The target is a dienelactone hydrolase domain-containing protein from Bradyrhizobium.

Target sequence: MHRVACTIAAALTVLLSTRLEAETLSFESVVSPSERTAILTGTLSLPPGPGPFPVVVLMHPCGGLDRFGVATLQAHAKNLQAAGFGAFILDSFGPRNLGGGKGCGMEASRFRKDDAFNAKAFLERNPKVSKDNLFALGLSSGGSAAIEIARGTAEARFRAAAAYYPECHAFSPNFAIQSPLLIFVAGNDDWTLPDGCLRAKNIKWVAGAEFDVVEYPNAHHGFDQQRDRPFKYRGHTLAYSPDATADSRKRVIDFFVRHLTDDLKTKMRKDRN

Starting minibinder: TFREFMDTLVEYYAKKFREGYRFENGLDEDDEDDDEEIDALMEKRYEGLNDDELYEVIRKDMFFI

Modelled complex:
Amino acid sequence: MHRVACTIAAALTVLLSTRLEAETLSFESVVSPSERTAILTGTLSLPPGPGPFPVVVLMHPCGGLDRFGVATLQAHAKNLQAAGFGAFILDSFGPRNLGGGKGCGMEASRFRKDDAFNAKAFLERNPKVSKDNLFALGLSSGGSAAIEIARGTAEARFRAAAAYYPECHAFSPNFAIQSPLLIFVAGNDDWTLPDGCLRAKNIKWVAGAEFDVVEYPNAHHGFDQQRDRPFKYRGHTLAYSPDATADSRKRVIDFFVRHLTDDLKTKMRKDRN
Amino acid sequence: TFREFMDTLVEYYAKKFREGYRFENGLDEDDEDDDEEIDALMEKRYEGLNDDELYEVIRKDMFFI
């Protein structure tokens, strides 16, 4: 009688050894005004060292953390980590069973801002996280949520927010922001049309905080999502732009660094030298 | 003006509302026969709101793709 040796455990161990800084965490989110609760998850990755680190909350597109959503936000997390930022990939949809495009409905938009603020409060309790250096970065509908986050109260602000191809047509003449906001738009975007954001760039109505819009004239919706070919989804074209991706990643790092607290900015400058 | 802004916003949002409604109800985006029915649903949803109230509701609803 030959006993079959279990070799499965050795393969699992090798797969787990590659990302020692990434940790899946759970926290409670409370949605206003309904006060409904959900237990959400997120993946925190930190640079090496004792910290405290600045952290960016990463907000997925309306498709959720599908294959492209995960890969794109992991690429953002890697870019941020190389610059000394932690990243928290927030899963608003998995715990709510909003996968498979269900999160592209009208009701999904209403909780994204609350999830981000609950994530911020949760991360602020982590001793490795710099409490005054929480940033937000969102893609598509997550980018629209980042705009609403930038409107946050002085009491509960993110340090700064960045939005990739968000919906901007609700930027009114009276729209005010409380946090610095950087928006990236694609000139050939046929899903979230760039004209709302481009119009907002030229209006002198933004009070008190840095606001800018960067256009990539030849890019499409989802230009930072790596794809081999243009892809049609619900009548809309998504296409990767390596040049727009690289430029936007440099710009968003420079933007977040400018908005670090003075003490953390000094610490990170010394560490680089 | 704010009135002119609202007229433009409502026209744009009607297109987004149709797209979202068709998606949520499994409707074909190619079939324009439903547009009048969907537009009537949008009008009923926001019925009786003044421009300030309508702006706030549309702003919150526009975060979907």

All structures and outcomes described here come from computation, not from measurement.

## Mutant 1: p.Phe64Thr

Phe64, in the binder's third helix, rests against target Gly105 and Met106. Its replacement with the smaller, polar threonine is predicted to be harmless, and the starting design remains the current lead. Thr64 touches target Ser109 instead, which may offset the lost contacts.

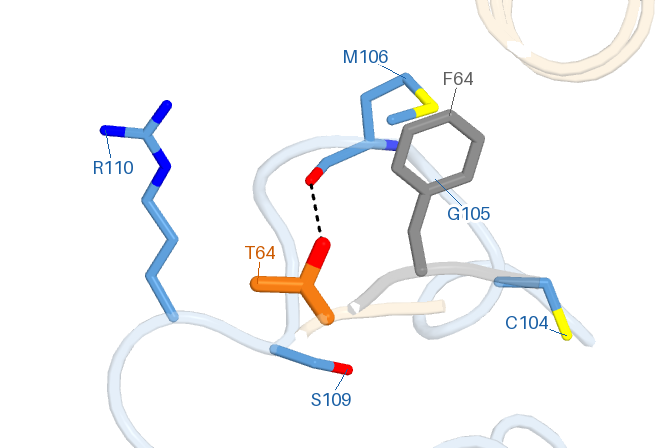
Replacement p.Phe64Thr near target Gly105, Met106 and Ser109, with the old side chain gray, the new one orange and target residues blue. The close-ups each come from a single predicted structure, whose polar contacts are dashed; the text counts only contacts that most of the models share.

## Mutant 2: p.Lys16Phe and p.Asp61Ala

Binder Lys16, in the first helix, hydrogen-bonds to the backbone of target Trp191. Binder Asp61, in the third, touches target Met106 and forms a salt bridge with Arg110. Predicted binding is much weaker, and the mutant is dropped. It has no reliable modelled placement. Neither new side chain can make the old polar bond, but either loss could be responsible.

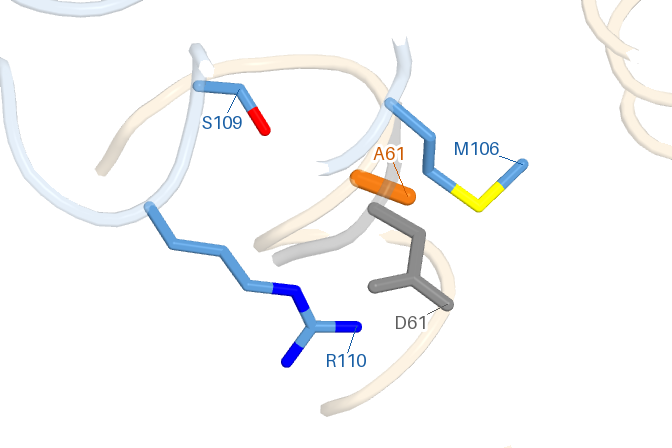
Replacement p.Asp61Ala, laid onto the earlier pose, near target Met106, Ser109 and Arg110.

## Mutant 3: p.Phe63Ala

The ring of binder Phe63, in the third helix, meets target Ser109, Ser144 and Glu148. Trimming it to alanine is predicted to be helpful, and this mutant becomes the current lead. The backbone of Ala63 hydrogen-bonds to target Ser144. A bulky, nonpolar ring probably suits this polar patch poorly, whereas a methyl group lets the main chain approach.

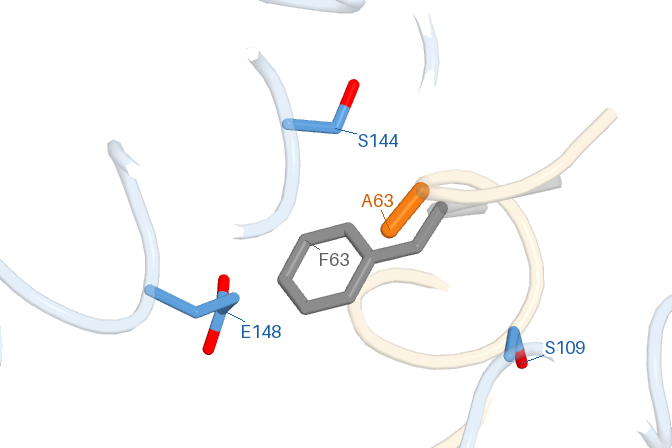
Replacement p.Phe63Ala near target Ser109, Ser144 and Glu148.

## Mutant 4: p.Glu29Asp

Glu29, in the loop after the binder's first helix, grazes target Arg234. With aspartate, predicted binding is essentially unchanged, so the current lead stays. Asp29 brushes target Arg234 and Gly235. The shorter side chain keeps a negative charge near the arginine, which may be enough.

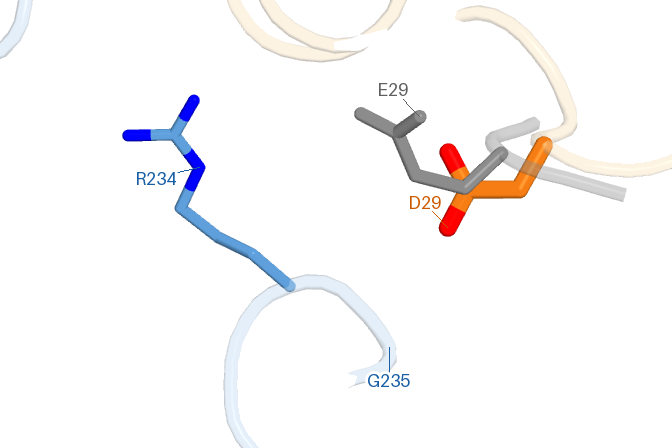
Replacement p.Glu29Asp near target Arg234 and Gly235.

## Mutant 5: p.Glu24Asp

Binder Glu24, late in the first helix, lightly touches target Gly105 and Met106. Shortening it is predicted to be harmless, but the mutant is not carried forward. Asp24 sits against Gly105 and hydrogen-bonds to the Met106 backbone. Elsewhere, binder Glu29 gains a salt bridge to target Arg234, while binder Met62 leaves target His169. These shifts apparently balance.

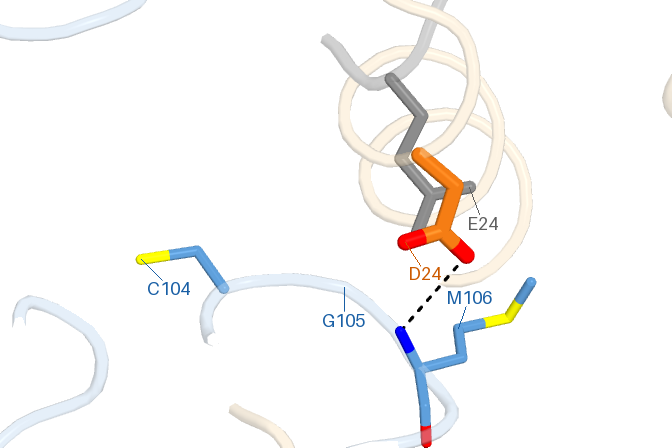
Replacement p.Glu24Asp near target Cys104, Gly105 and Met106.

## Mutant 6: p.Val10Ile and p.Phe17His

Both positions lie in the binder's first helix, where Val10 has no lasting target contact and Phe17 leans on target Met106. Predicted binding is stronger, and the pair enters the current lead. Ile10 stays clear of the target, and the smaller, more polar His17 still meets Met106. Binder Phe23 now engages target Cys104 and Trp191, and binder Glu24 settles against Gly105. The helix may be better seated, though neither replacement can be credited alone.

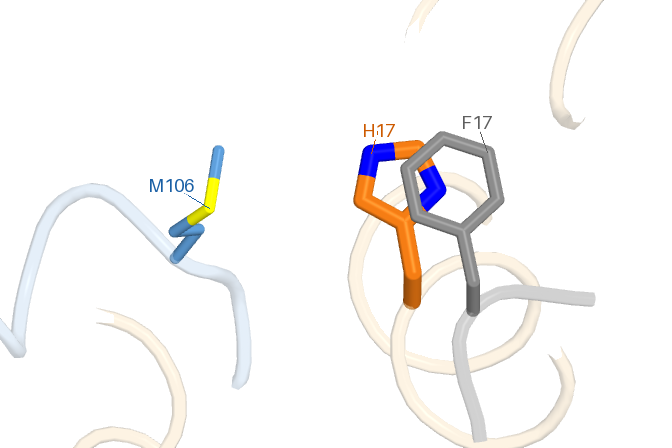
Replacement p.Phe17His beside target Met106.

## Mutant 7: p.Asp28Trp and p.Glu29Phe

These acidic residues of the binder's loop face target Arg234, Asp28 only glancingly and Glu29 more closely. Making both aromatic is predicted to be very harmful, and the current lead is kept. No trustworthy complex emerges. Lost attraction to the arginine or added bulk in the loop could be the cause.

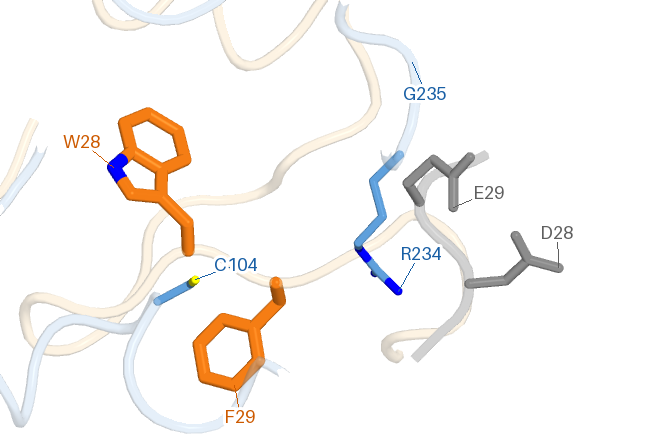
Replacements p.Asp28Trp and p.Glu29Phe, laid onto the earlier pose, near target Cys104, Arg234 and Gly235.

## Mutant 8: p.Phe64Met

Binder Phe64 still covers target Gly105 and Met106. Methionine here makes predicted binding much weaker and is not adopted. Met64 keeps Met106, loses Gly105 and reaches Ser109. Threonine also gave up Gly105 without penalty, although in the starting design, so the contacts do not explain this result.

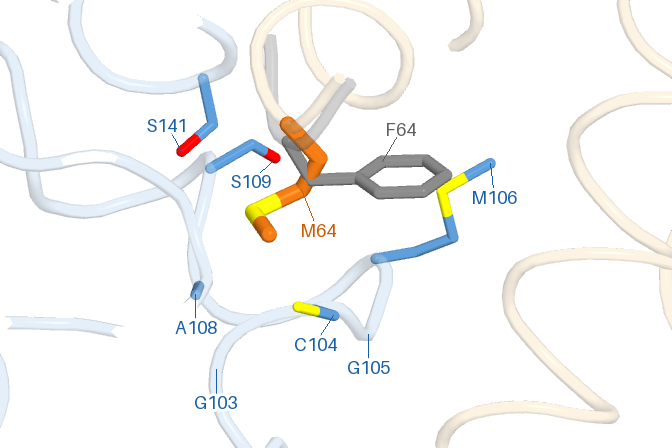
Replacement p.Phe64Met near target Gly105, Met106 and Ser109.

## Mutant 9: p.Glu29Ser

In the current lead, binder Glu29 lies against target Arg234. A serine is predicted to be very harmful, and glutamate is retained. Ser29 makes no consistent target contact, and binder Phe23 loses target Cys104, Trp191 and Tyr233. Since aspartate was tolerated, a negative charge here probably helps hold both the loop and the neighboring helix end in place.

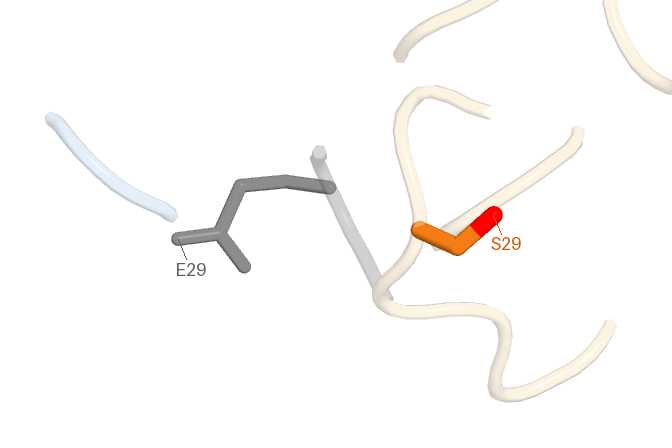
Replacement p.Glu29Ser, with the old binder laid onto the new pose and no target residue close enough to be drawn.

## Mutant 10: p.Tyr12His and p.Ala63Phe

Binder Tyr12, in the first helix, nestles against target Glu167 and His169 and hydrogen-bonds to both. Binder Ala63 skims target Ser109, Ser141, Ser144, Ala145 and Glu148. Predicted binding is far weaker, so neither replacement is kept. The model cannot place this mutant with confidence. Phe63 reverses an earlier gain, but the starting design docked with it, so the shorter His12 may also fail to reach the tyrosine's partners.

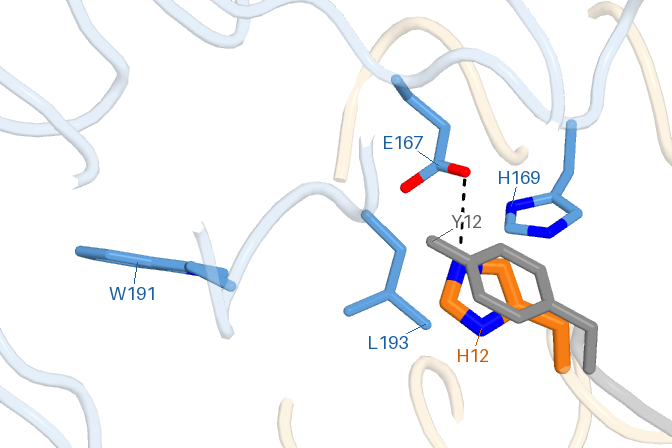
Replacement p.Tyr12His near target Glu167, His169, Trp191 and Leu193.

## Mutant 11: p.Phe23Met

Near the end of the binder's first helix, Phe23 fits among target Gly101, Cys104, Trp191, Tyr233 and Arg234. Methionine is predicted to be helpful, making this mutant the current lead. Met23 keeps these neighbors except Gly101. Its flexible, nonpolar chain may follow the pocket's aromatic walls better than a rigid ring does.

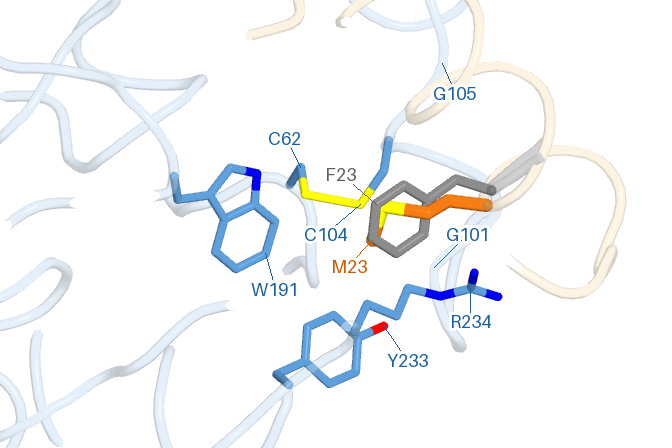
Replacement p.Phe23Met among target Gly101, Cys104, Trp191, Tyr233 and Arg234.

## Mutant 12: p.Tyr55Phe

Binder Tyr55, in the third helix, rests on target Ala170 and hydrogen-bonds to its backbone and to Ser172. Without the hydroxyl, predicted binding is weaker, and the current lead stands. Phe55 keeps the Ala170 contact but loses the hydrogen bonds, which likely accounts for the difference.

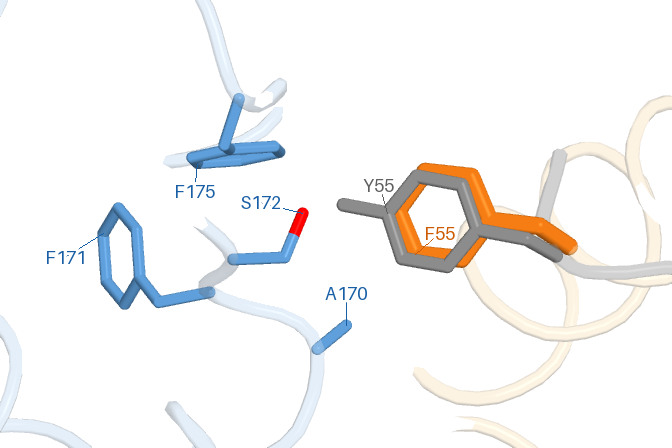
Replacement p.Tyr55Phe near target Ala170, Phe171, Ser172 and Phe175.

## Mutant 13: p.Leu27Phe

Leu27, in the binder's loop, hydrogen-bonds through its backbone to target Arg234. Phenylalanine is predicted to be harmful and is set aside. Phe27 makes the same bond and adds no target contact, leaving the decline unexplained by the interface.

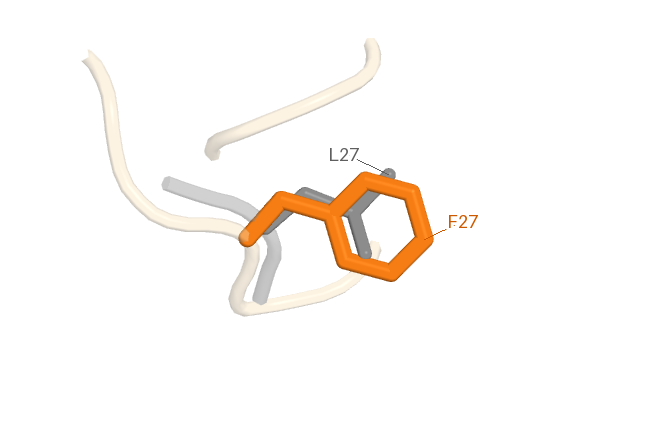
Replacement p.Leu27Phe, with no target residue close enough to be drawn.

## Mutant 14: p.Asp61Trp and p.Met62Asn

In the binder's third helix, Asp61 touches target Met106, and Met62 touches target Glu167. Together the replacements are predicted to be very harmful, and both are discarded. Trp61 still meets Met106. Asn62 contacts target Glu167 and Ala170, hydrogen-bonds to the Glu167 backbone and uses its own backbone to bond with Ser144. Meanwhile, binder Phe5 loses target Phe171, and binder Ile65 loses Glu167. The new bonds may not repay the removal of an acid near target Arg110 or the burial of a polar amide, but the effects cannot be separated.

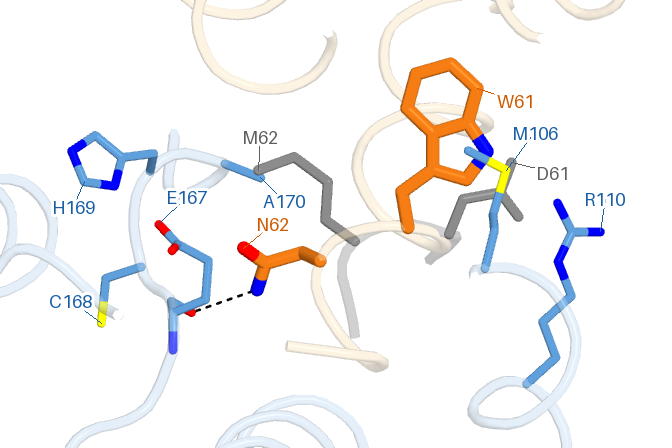
Replacements p.Asp61Trp and p.Met62Asn near target Met106, Arg110, Glu167 and Ala170.

## Mutant 15: p.Tyr55Ala and p.Phe64Leu

Binder Tyr55 hydrogen-bonds to target Ala170 and Ser172, while binder Phe64 lies over Gly105 and Met106. With both rings gone, predicted binding is much weaker, and the current lead is unchanged. No dependable docked structure results. Alanine forfeits the hydroxyl already seen to matter, along with the ring beneath it, though Leu64 may contribute too.

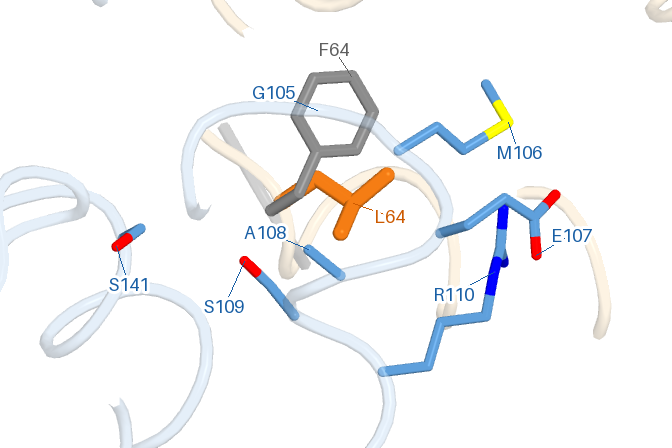
Replacement p.Phe64Leu near target Gly105, Met106, Ser109 and Arg110.

## What the predictions favor

The best design is mutant 11, which carries p.Val10Ile, p.Phe17His, p.Phe23Met and p.Phe63Ala. Its interface is modelled with confidence, and its predicted binding is much stronger than that of the starting design.

Final minibinder: TFREFMDTLIEYYAKKHREGYRMENGLDEDDEDDDEEIDALMEKRYEGLNDDELYEVIRKDMAFI

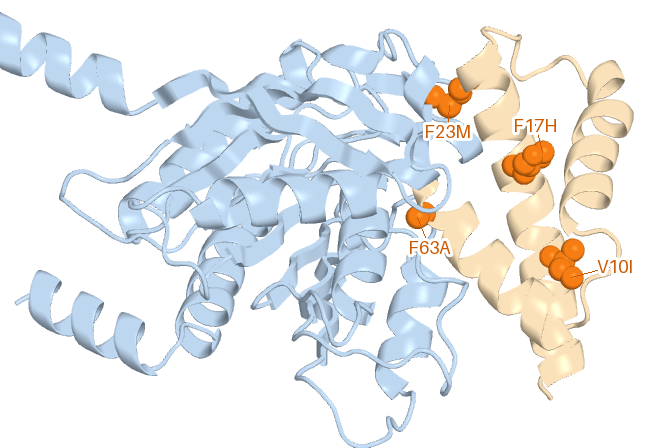
The final complex, with the target pale blue, the binder pale orange and side chains that differ from the start as orange spheres.

On the binder's first helix, the predictions favor flexible methionine over phenylalanine at position 23, beside target Trp191 and Tyr233. Ile10 and His17 are supported only as a pair. Tyr12 and Lys16 supply hydrogen bonds that seem worth keeping, though neither was changed alone. Phe5 and Leu9 provide nonpolar contact along target His169 to Ser172 and remain untested. Position 24 accepts either acid. In the loop, the predictions favor an acid at 29, facing target Arg234, and leucine over phenylalanine at 27.

On the third helix, they favor tyrosine at 55, with its hydroxyl directed toward target Ala170 and Ser172, and a small residue at 63 beside Ser144. The untested binder Glu56 and Arg59 form salt bridges with target Arg151 and Glu148, respectively. Asp61, Met62 and Phe64 are safest left in place, although threonine was tolerated at 64 in the starting design. The changes to avoid are a bulky ring at 63, methionine at 64, removal of the hydroxyl at 55 and loss of the negative charge at 29.